Reading a minibinder interface on an ArsR-type helix-turn-helix protein

The surface that the binder covers is one face of a target helix, together with neighbouring strands and a loop. It mixes nonpolar and aromatic side chains with acidic and basic ones. The target is an HTH ArsR-type domain-containing protein from Bacteroidales, possibly represented here by a single domain, and the binder has 83 residues. Every structure and effect described is predicted, and none is measured.

Target sequence: MDKNTKAIRTIDLVKKERQVPAAVKEELKQFNRMKRAIRQALEEGALTIPELAEKLNIGKDEATFYIMSLRKYGLVTAGEQDEMDEYFYYHLKK

Starting binder sequence: SDEEFVAELERQLEEEAKKKGVPEELAESQKKLAVRSLRRILKKAGKNPEKKERKFKIFSKPMKFLLGNPELSKEFVRQFEKQ

Computed backbone of the complex, before any changes:
Amino acid sequence: MDKNTKAIRTIDLVKKERQVPAAVKEELKQFNRMKRAIRQALEEGALTIPELAEKLNIGKDEATFYIMSLRKYGLVTAGEQDEMDEYFYYHLKK
Amino acid sequence: SDEEFVAELERQLEEEAKKKGVPEELAESQKKLAVRSLRRILKKAGKNPEKKERKFKIFSKPMKFLLGNPELSKEFVRQFEKQ
């Protein structure tokens, strides 16, 4: 019994399992583009979530989620609240 | 009903906690935070079932994403409830 007959071709199984549906791949690309745009906007100065949403022309719900993602990765910090004590100013973490 | 949304949120967070391997004590604490916040959000939506469903969907996904991170979950809830 030779080596190839006895062994399962593990690499072929891994490649098959790594396939991701096209819709999921596109969603990930959009997510990453938006995270990059938010980081670039924050390079100009700290922004609240409503300010970020307006600047990027996205919904406040989307902006909130993107900011929390960047917070989770340690790329953004929450600073002081605005004049109305409603929203944090978010800063790029150096 | 509001209780149906709450039950579904609890189910989703319990499932996500098991998937991510979040310790039970932490998962329970974050689940309680999420449920308390969702009840307030649904109460503010009044008697509009379409608005309640929209609020549930846009609230539940981030809460699952942040499960295991109590500080960010609290921050998200604070920011989300201002909207």

The binder's third and fourth helices lie against the target helix that runs from Lys60 to Tyr73, and the fourth also reaches the target's Tyr87, Phe88 and Tyr90. Each design makes one or more swaps in the template, meaning the best binder so far, and is compared with it. We begin with the starting sequence as the template.

The first design swaps leucine 72 to phenylalanine, glutamate 75 to phenylalanine and lysine 82 to glutamate. There is reason to expect much weaker binding, so the template stays. No reliable bound structure emerges, but we can see what is at stake. The binder's Glu75 forms a salt bridge with target Arg71 and a hydrogen bond with target Tyr90, and phenylalanine can make neither. Binder Leu72 rests against target Arg71 and Lys72, while the new Glu82 could bring a negative charge near target Glu86. Any of the three might contribute.

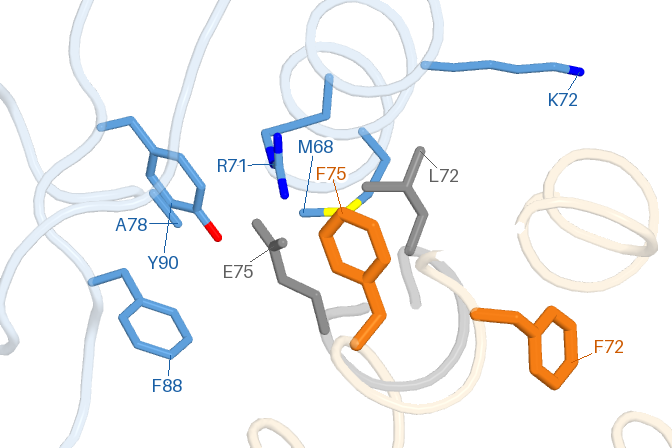
Phe72 and Phe75 overlaid on the template's pose near target Arg71, Lys72 and Tyr90, with old side chains gray, new ones orange and target residues blue. The close-ups each come from a single predicted structure, whose polar contacts are dashed; a bond that most other predictions lack is treated as absent in the text.

Next comes asparagine 69 to serine. Predicted recognition of the target is poorer, and the swap is dropped. Binder Asn69 lies in the loop between the third and fourth helices and has no lasting contact with the target, yet the variant cannot be placed with confidence. Contacts do not explain this, although asparagine may help shape the turn.

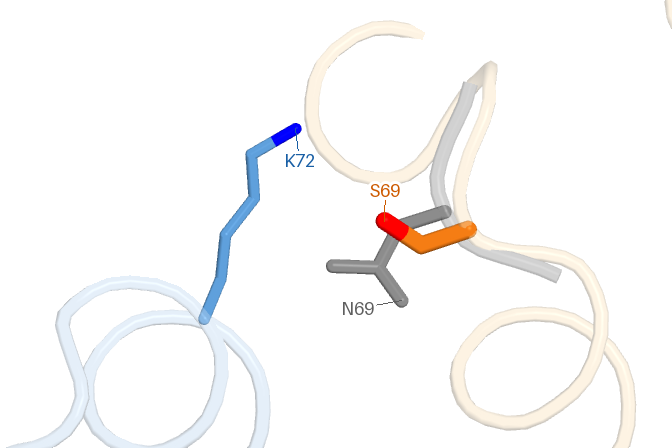
Asparagine 69 to serine, with target Lys72.

Now lysine 82 changes to methionine, near the end of the binder's fourth helix. This design is predicted to outperform the template and replaces it. Both side chains lie against target Glu86 and Tyr87, and the backbone hydrogen bond to Tyr87 persists. Elsewhere, binder Lys61 gains a salt bridge with target Glu27. The local contacts do not explain the gain, but they suggest that position 82 needs no positive charge, even beside a glutamate.

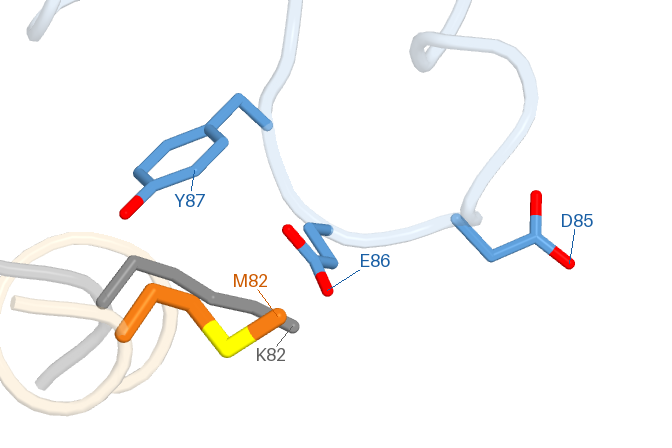
Lysine 82 to methionine beside target Asp85, Glu86 and Tyr87, with the old binder overlaid on the new pose.

With phenylalanine 65 to valine, the modelled interaction loses a great deal of strength, and we keep the template. Binder Phe65, in the third helix, lies against target Ser69, Lys72 and Tyr73 and makes a backbone hydrogen bond with Lys72. The valine variant binds in a different pose, with Val65 touching target Asp61 and the target's own Phe65. A short, branched side chain probably cannot span the patch that the ring covers.

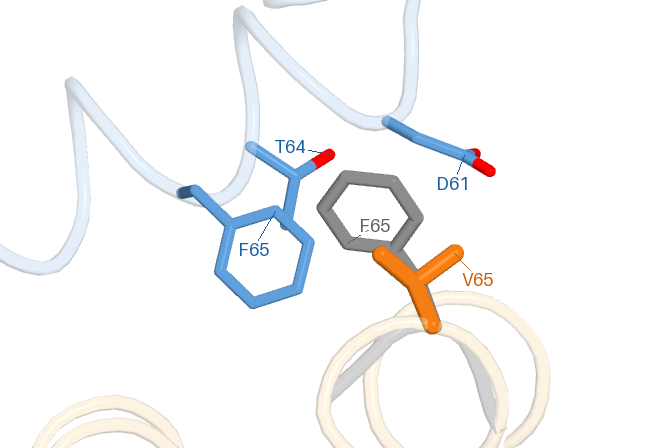
Phenylalanine 65 to valine near target Asp61, Thr64 and Phe65, with the old binder overlaid on the new pose.

Combining glutamate 8 to glutamine, phenylalanine 65 to histidine and methionine 82 to alanine is predicted to make the binder far less sticky, and the set is discarded. No dependable complex is obtained. Binder Glu8 has no steady target contact, whereas the other two positions do. Histidine keeps a ring at 65 but is smaller and more polar, which may suit the patch by target Tyr73 poorly. The design cannot separate that effect from the other swaps.

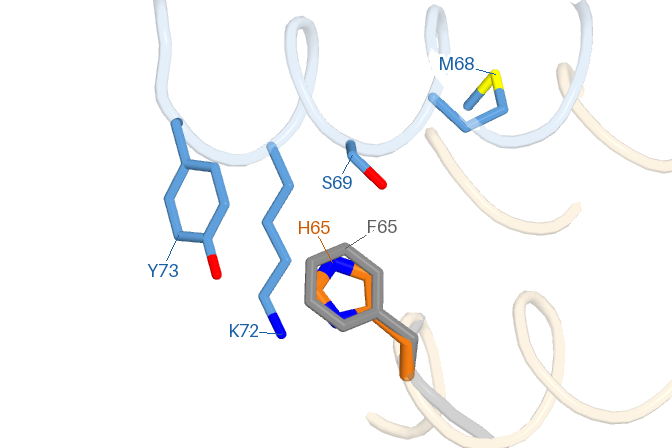
His65 overlaid on the template's pose near target Met68, Ser69, Lys72 and Tyr73.

Consider glutamate 4 to leucine, glutamate 8 to alanine and phenylalanine 56 to histidine. The prediction is that this variant binds much worse, so it goes no further. None of these binder residues, two in the first helix and one in the third, consistently touches the target, yet the bound pose becomes uncertain. A disturbance of the binder's own fold is one possible reason.

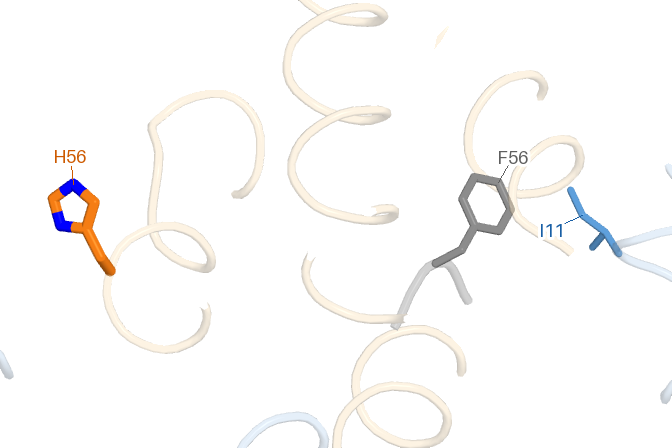
His56 overlaid on the template's pose, with target Ile11.

For leucine 66 to alanine, we can expect far weaker binding, and the template is retained. Binder Leu66, in the third helix, nestles against target Met68 and Lys72. Methionine and the hydrocarbon stem of lysine both offer nonpolar surface. Alanine is probably too short to cover it, though the variant has no trustworthy pose to confirm this.

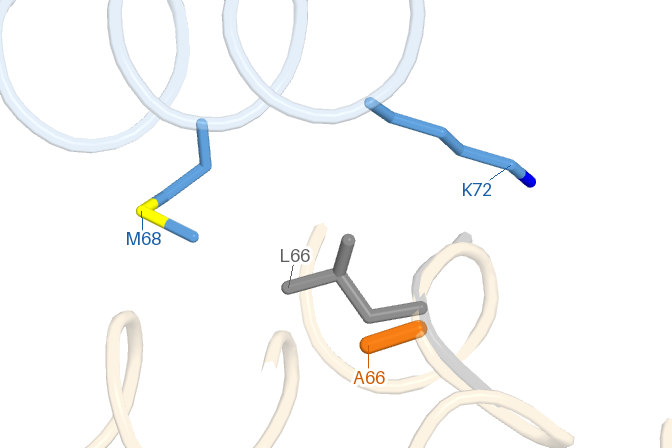
Ala66 overlaid on the template's pose near target Met68 and Lys72.

In the phenylalanine 76 to methionine variant, computed recognition is poorer, and the swap is set aside. From the fourth helix, binder Phe76 covers both Thr64 and Met68 of the target. Methionine keeps only the contact with Met68. It is still hydrophobic, but its flexible chain seems an incomplete substitute for a broad, flat ring.

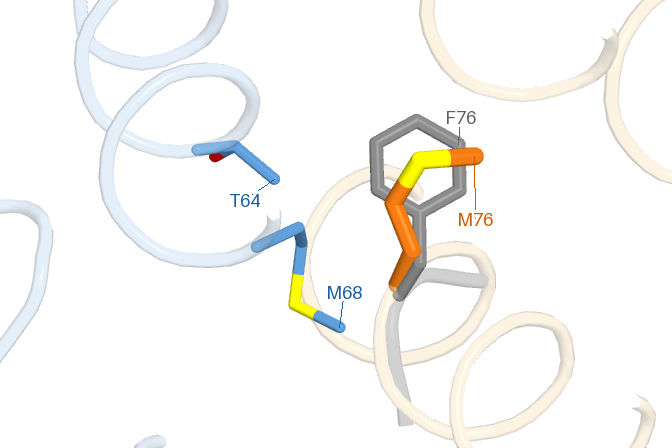
Phenylalanine 76 to methionine beside target Thr64 and Met68.

Another design joins phenylalanine 65 to histidine, leucine 67 to proline and arginine 78 to serine. It is predicted to fall far short of the template and is not kept. Its placement on the target is unresolved. Binder Leu67 is a loop residue without steady target contact, and binder Arg78 only grazes target Gln81, Asp85 and Phe88. Losing the phenylalanine is a plausible cause, but proline also restricts the backbone and could distort the loop.

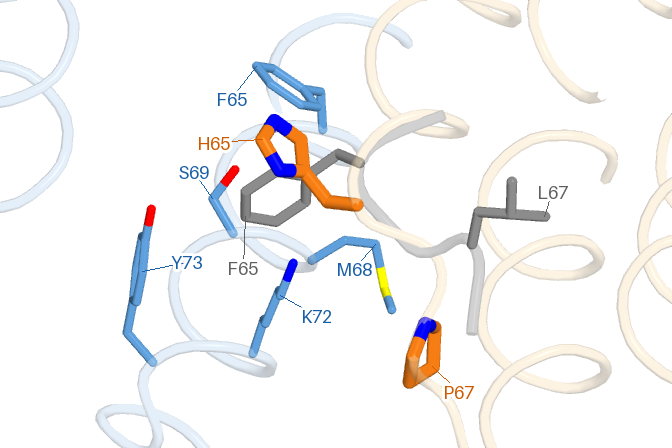
His65 and Pro67 overlaid on the template's pose near target Met68, Ser69, Lys72 and Tyr73.

On swapping leucine 66 to methionine, the predicted interaction loses strength, so leucine stays. Binder Met66 still meets target Met68 but no longer touches Lys72. The two side chains are similar in size and both nonpolar, which suggests that leucine's branched shape matters.

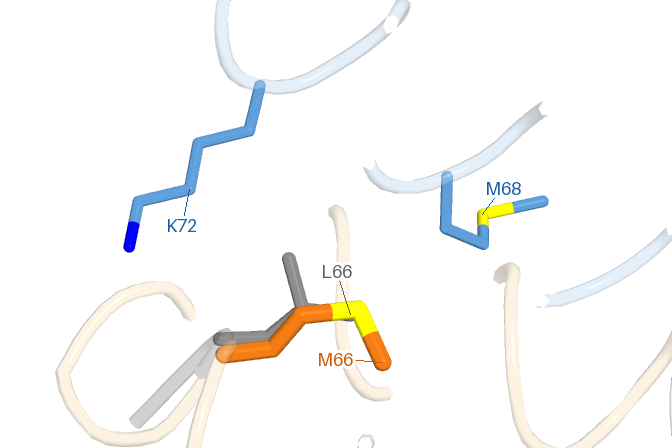
Leucine 66 to methionine beside target Met68 and Lys72.

Together, glutamate 53 to tyrosine, leucine 72 to valine and glutamine 83 to alanine render the binder much less sticky in the prediction, and the template stands. The variant has no convincing pose. The binder's terminal Gln83 lies against target Lys60 and hydrogen bonds to Thr64 and the backbone of Asp61, which alanine's side chain cannot do. Valine also shortens the reach of binder position 72 toward target Arg71 and Lys72, while binder Glu53 has no regular contact to lose. The individual costs remain unknown.

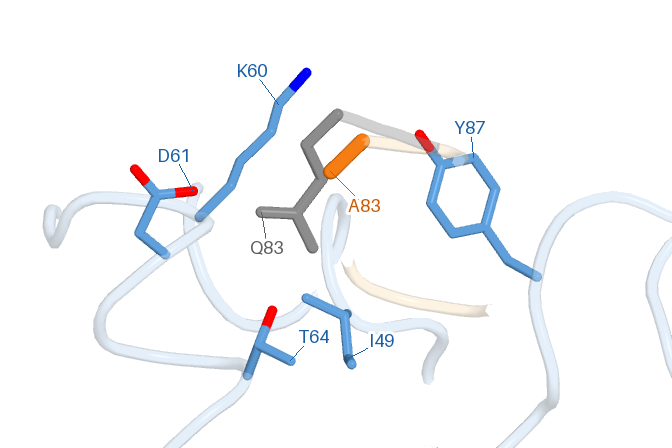
Ala83 overlaid on the template's pose near target Lys60, Asp61, Thr64 and Tyr87.

What about phenylalanine 76 to asparagine? It is predicted to bind much worse and is rejected. No reliable pose is found once a small polar amide replaces the ring over target Thr64 and Met68. Since methionine costs less here, the position appears to want nonpolar bulk, with the aromatic ring fitting best of the three.

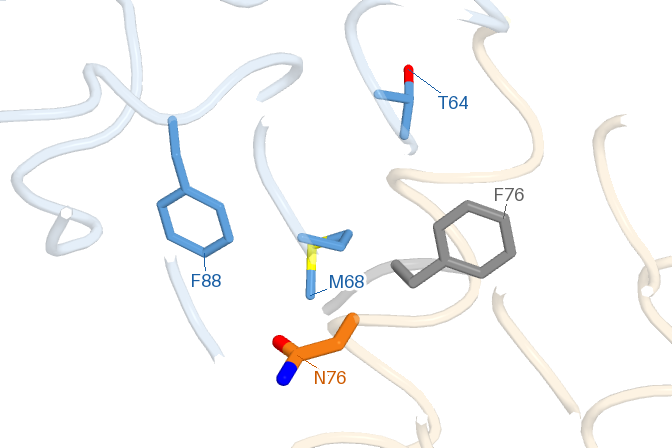
Asn76 overlaid on the template's pose near target Thr64, Met68 and Phe88.

With glutamine 12 to glutamate, phenylalanine 65 to histidine and methionine 82 to lysine, there is reason to expect far weaker binding, and nothing is carried forward. The complex is again uncertain. Binder Gln12 makes no stable target contact, and Lys82 undoes an earlier gain. All three designs containing His65 fare badly, which casts suspicion on it without isolating it.

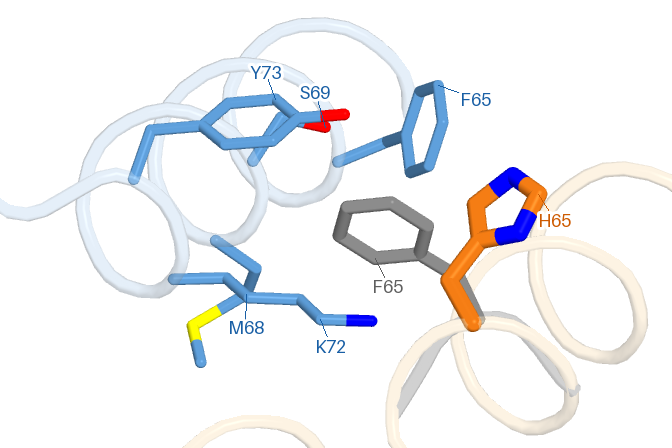
His65 overlaid on the template's pose near target Phe65, Ser69, Lys72 and Tyr73.

In the arginine 78 to glutamine variant, predicted recognition is better, and this becomes the template. Arg78, in the binder's fourth helix, brushes target Gln81, Asp85 and Phe88, and glutamine just as lightly touches Gln81, Glu86 and Phe88. Binder Phe80 meanwhile loses its contact with target Thr64. These contacts offer no clear explanation, though a shorter, neutral side chain may be easier to accommodate at this edge.

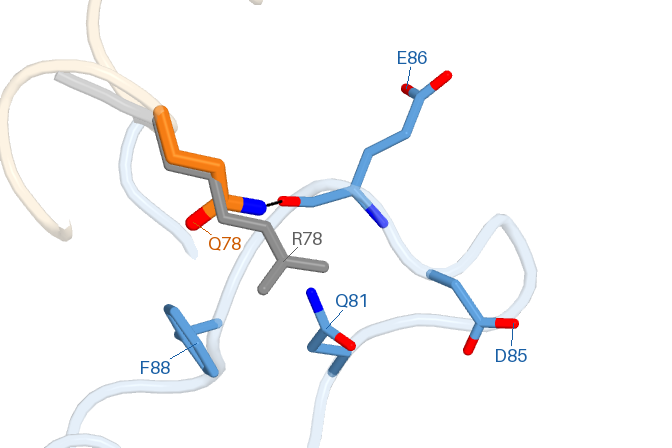
Arginine 78 to glutamine near target Gln81, Asp85, Glu86 and Phe88.

The leucine 66 to phenylalanine design is predicted to underperform the template by a wide margin and is dropped. In this template, binder Leu66 touches only target Met68. The ring reaches Lys72 as well, and binder Arg54 gains a salt bridge with target Asp61. Added contacts therefore need not mean a better design. Since alanine, methionine and phenylalanine all do worse, the likeliest reading is that this space suits leucine's size and shape.

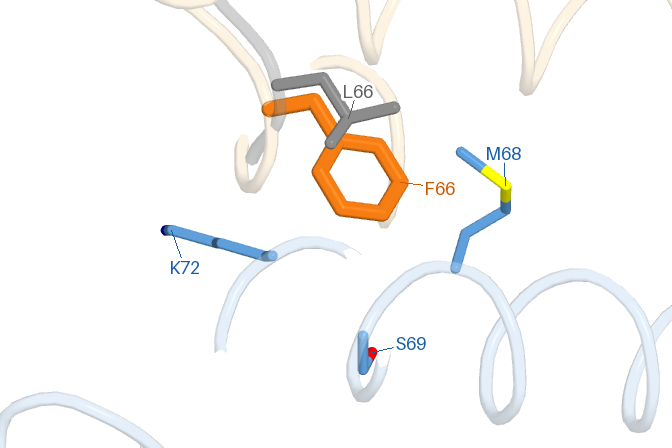
Leucine 66 to phenylalanine beside target Met68, Ser69 and Lys72.

With lysine 32 to alanine, proline 62 to glycine and methionine 82 to alanine, the modelled interaction gains strength, and all three swaps enter the template. Binder position 32, in the second helix, has no steady target contact before or after. Binder Gly62 only skims target Phe65, against which the proline packs. Binder Ala82 gives up target Glu86 but keeps its packing and backbone hydrogen bond with Tyr87. Elsewhere, binder Arg54 gains salt bridges with target Asp61 and Glu62, and binder Leu72 reaches target Met68. The helices may settle a little differently, but no single swap can take the credit.

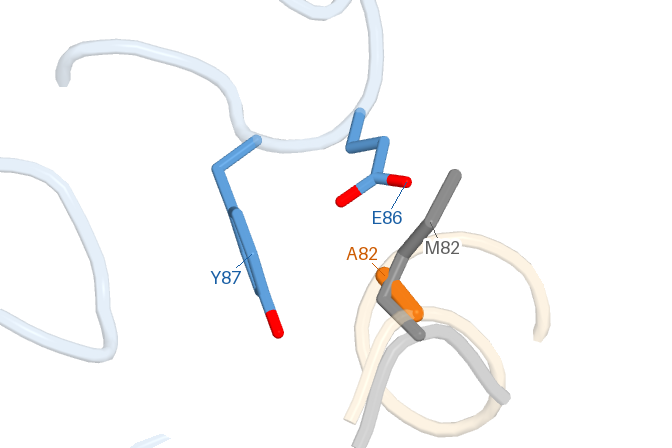
Methionine 82 to alanine beside target Glu86 and Tyr87.

Swapping glutamate 75 to methionine, phenylalanine 76 to valine and phenylalanine 80 to tryptophan is predicted to leave the binder far less sticky, so the template holds. This variant cannot be positioned reliably. Methionine cannot reproduce Glu75's polar bonds to target Arg71 and Tyr90, valine offers less surface to target Thr64 and Met68, and tryptophan may crowd target Asp61 and Thr64. Each is a possible cause.

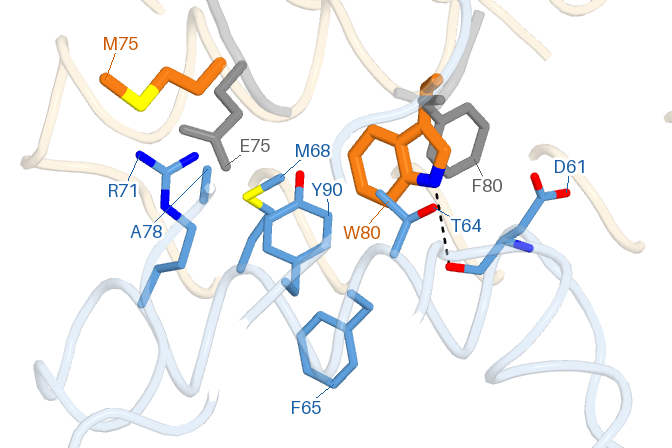
Glutamate 75 to methionine and phenylalanine 80 to tryptophan, with target Asp61, Thr64, Met68, Arg71 and Tyr90.

The best design overall carries Ala32, Gly62, Gln78 and Ala82. It is predicted to bind far better than the starting binder, with a confidently modelled interface.

Final binder sequence: SDEEFVAELERQLEEEAKKKGVPEELAESQKALAVRSLRRILKKAGKNPEKKERKFKIFSKGMKFLLGNPELSKEFVQQFEAQ

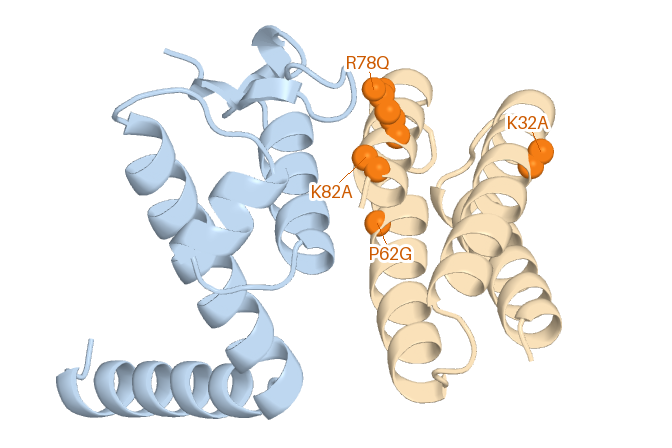
The final complex, with the target pale blue, the binder pale orange and side chains that differ from the start shown as orange spheres.

The predictions favor a binder that covers the target helix with closely fitted nonpolar side chains. That means phenylalanine at binder position 65 against target Ser69, Lys72 and Tyr73, leucine at 66 against target Met68, and phenylalanine at 76 over target Thr64 and Met68. Single swaps support all three choices. Binder Leu72 and Phe80 extend this packing, though they are changed only in combinations.

Around that core, the favored design pairs binder Glu75 with target Arg71 and Tyr90, and binder Gln83 with target Thr64 and the nearby backbone. Its Arg54, Lys55 and Lys61 meet the target's acidic Asp61, Glu62 and Glu27. These roles are inferred from the modelled contacts, without isolated tests. By the target's loop, the predictions prefer neutral residues: glutamine at binder position 78, and methionine or, alongside other swaps, alanine at 82, with the backbone bond to target Tyr87 preserved. They argue against shrinking the core side chains or making them polar, against enlarging binder Leu66, and against assuming that a residue without target contacts, such as binder Asn69, is free to change.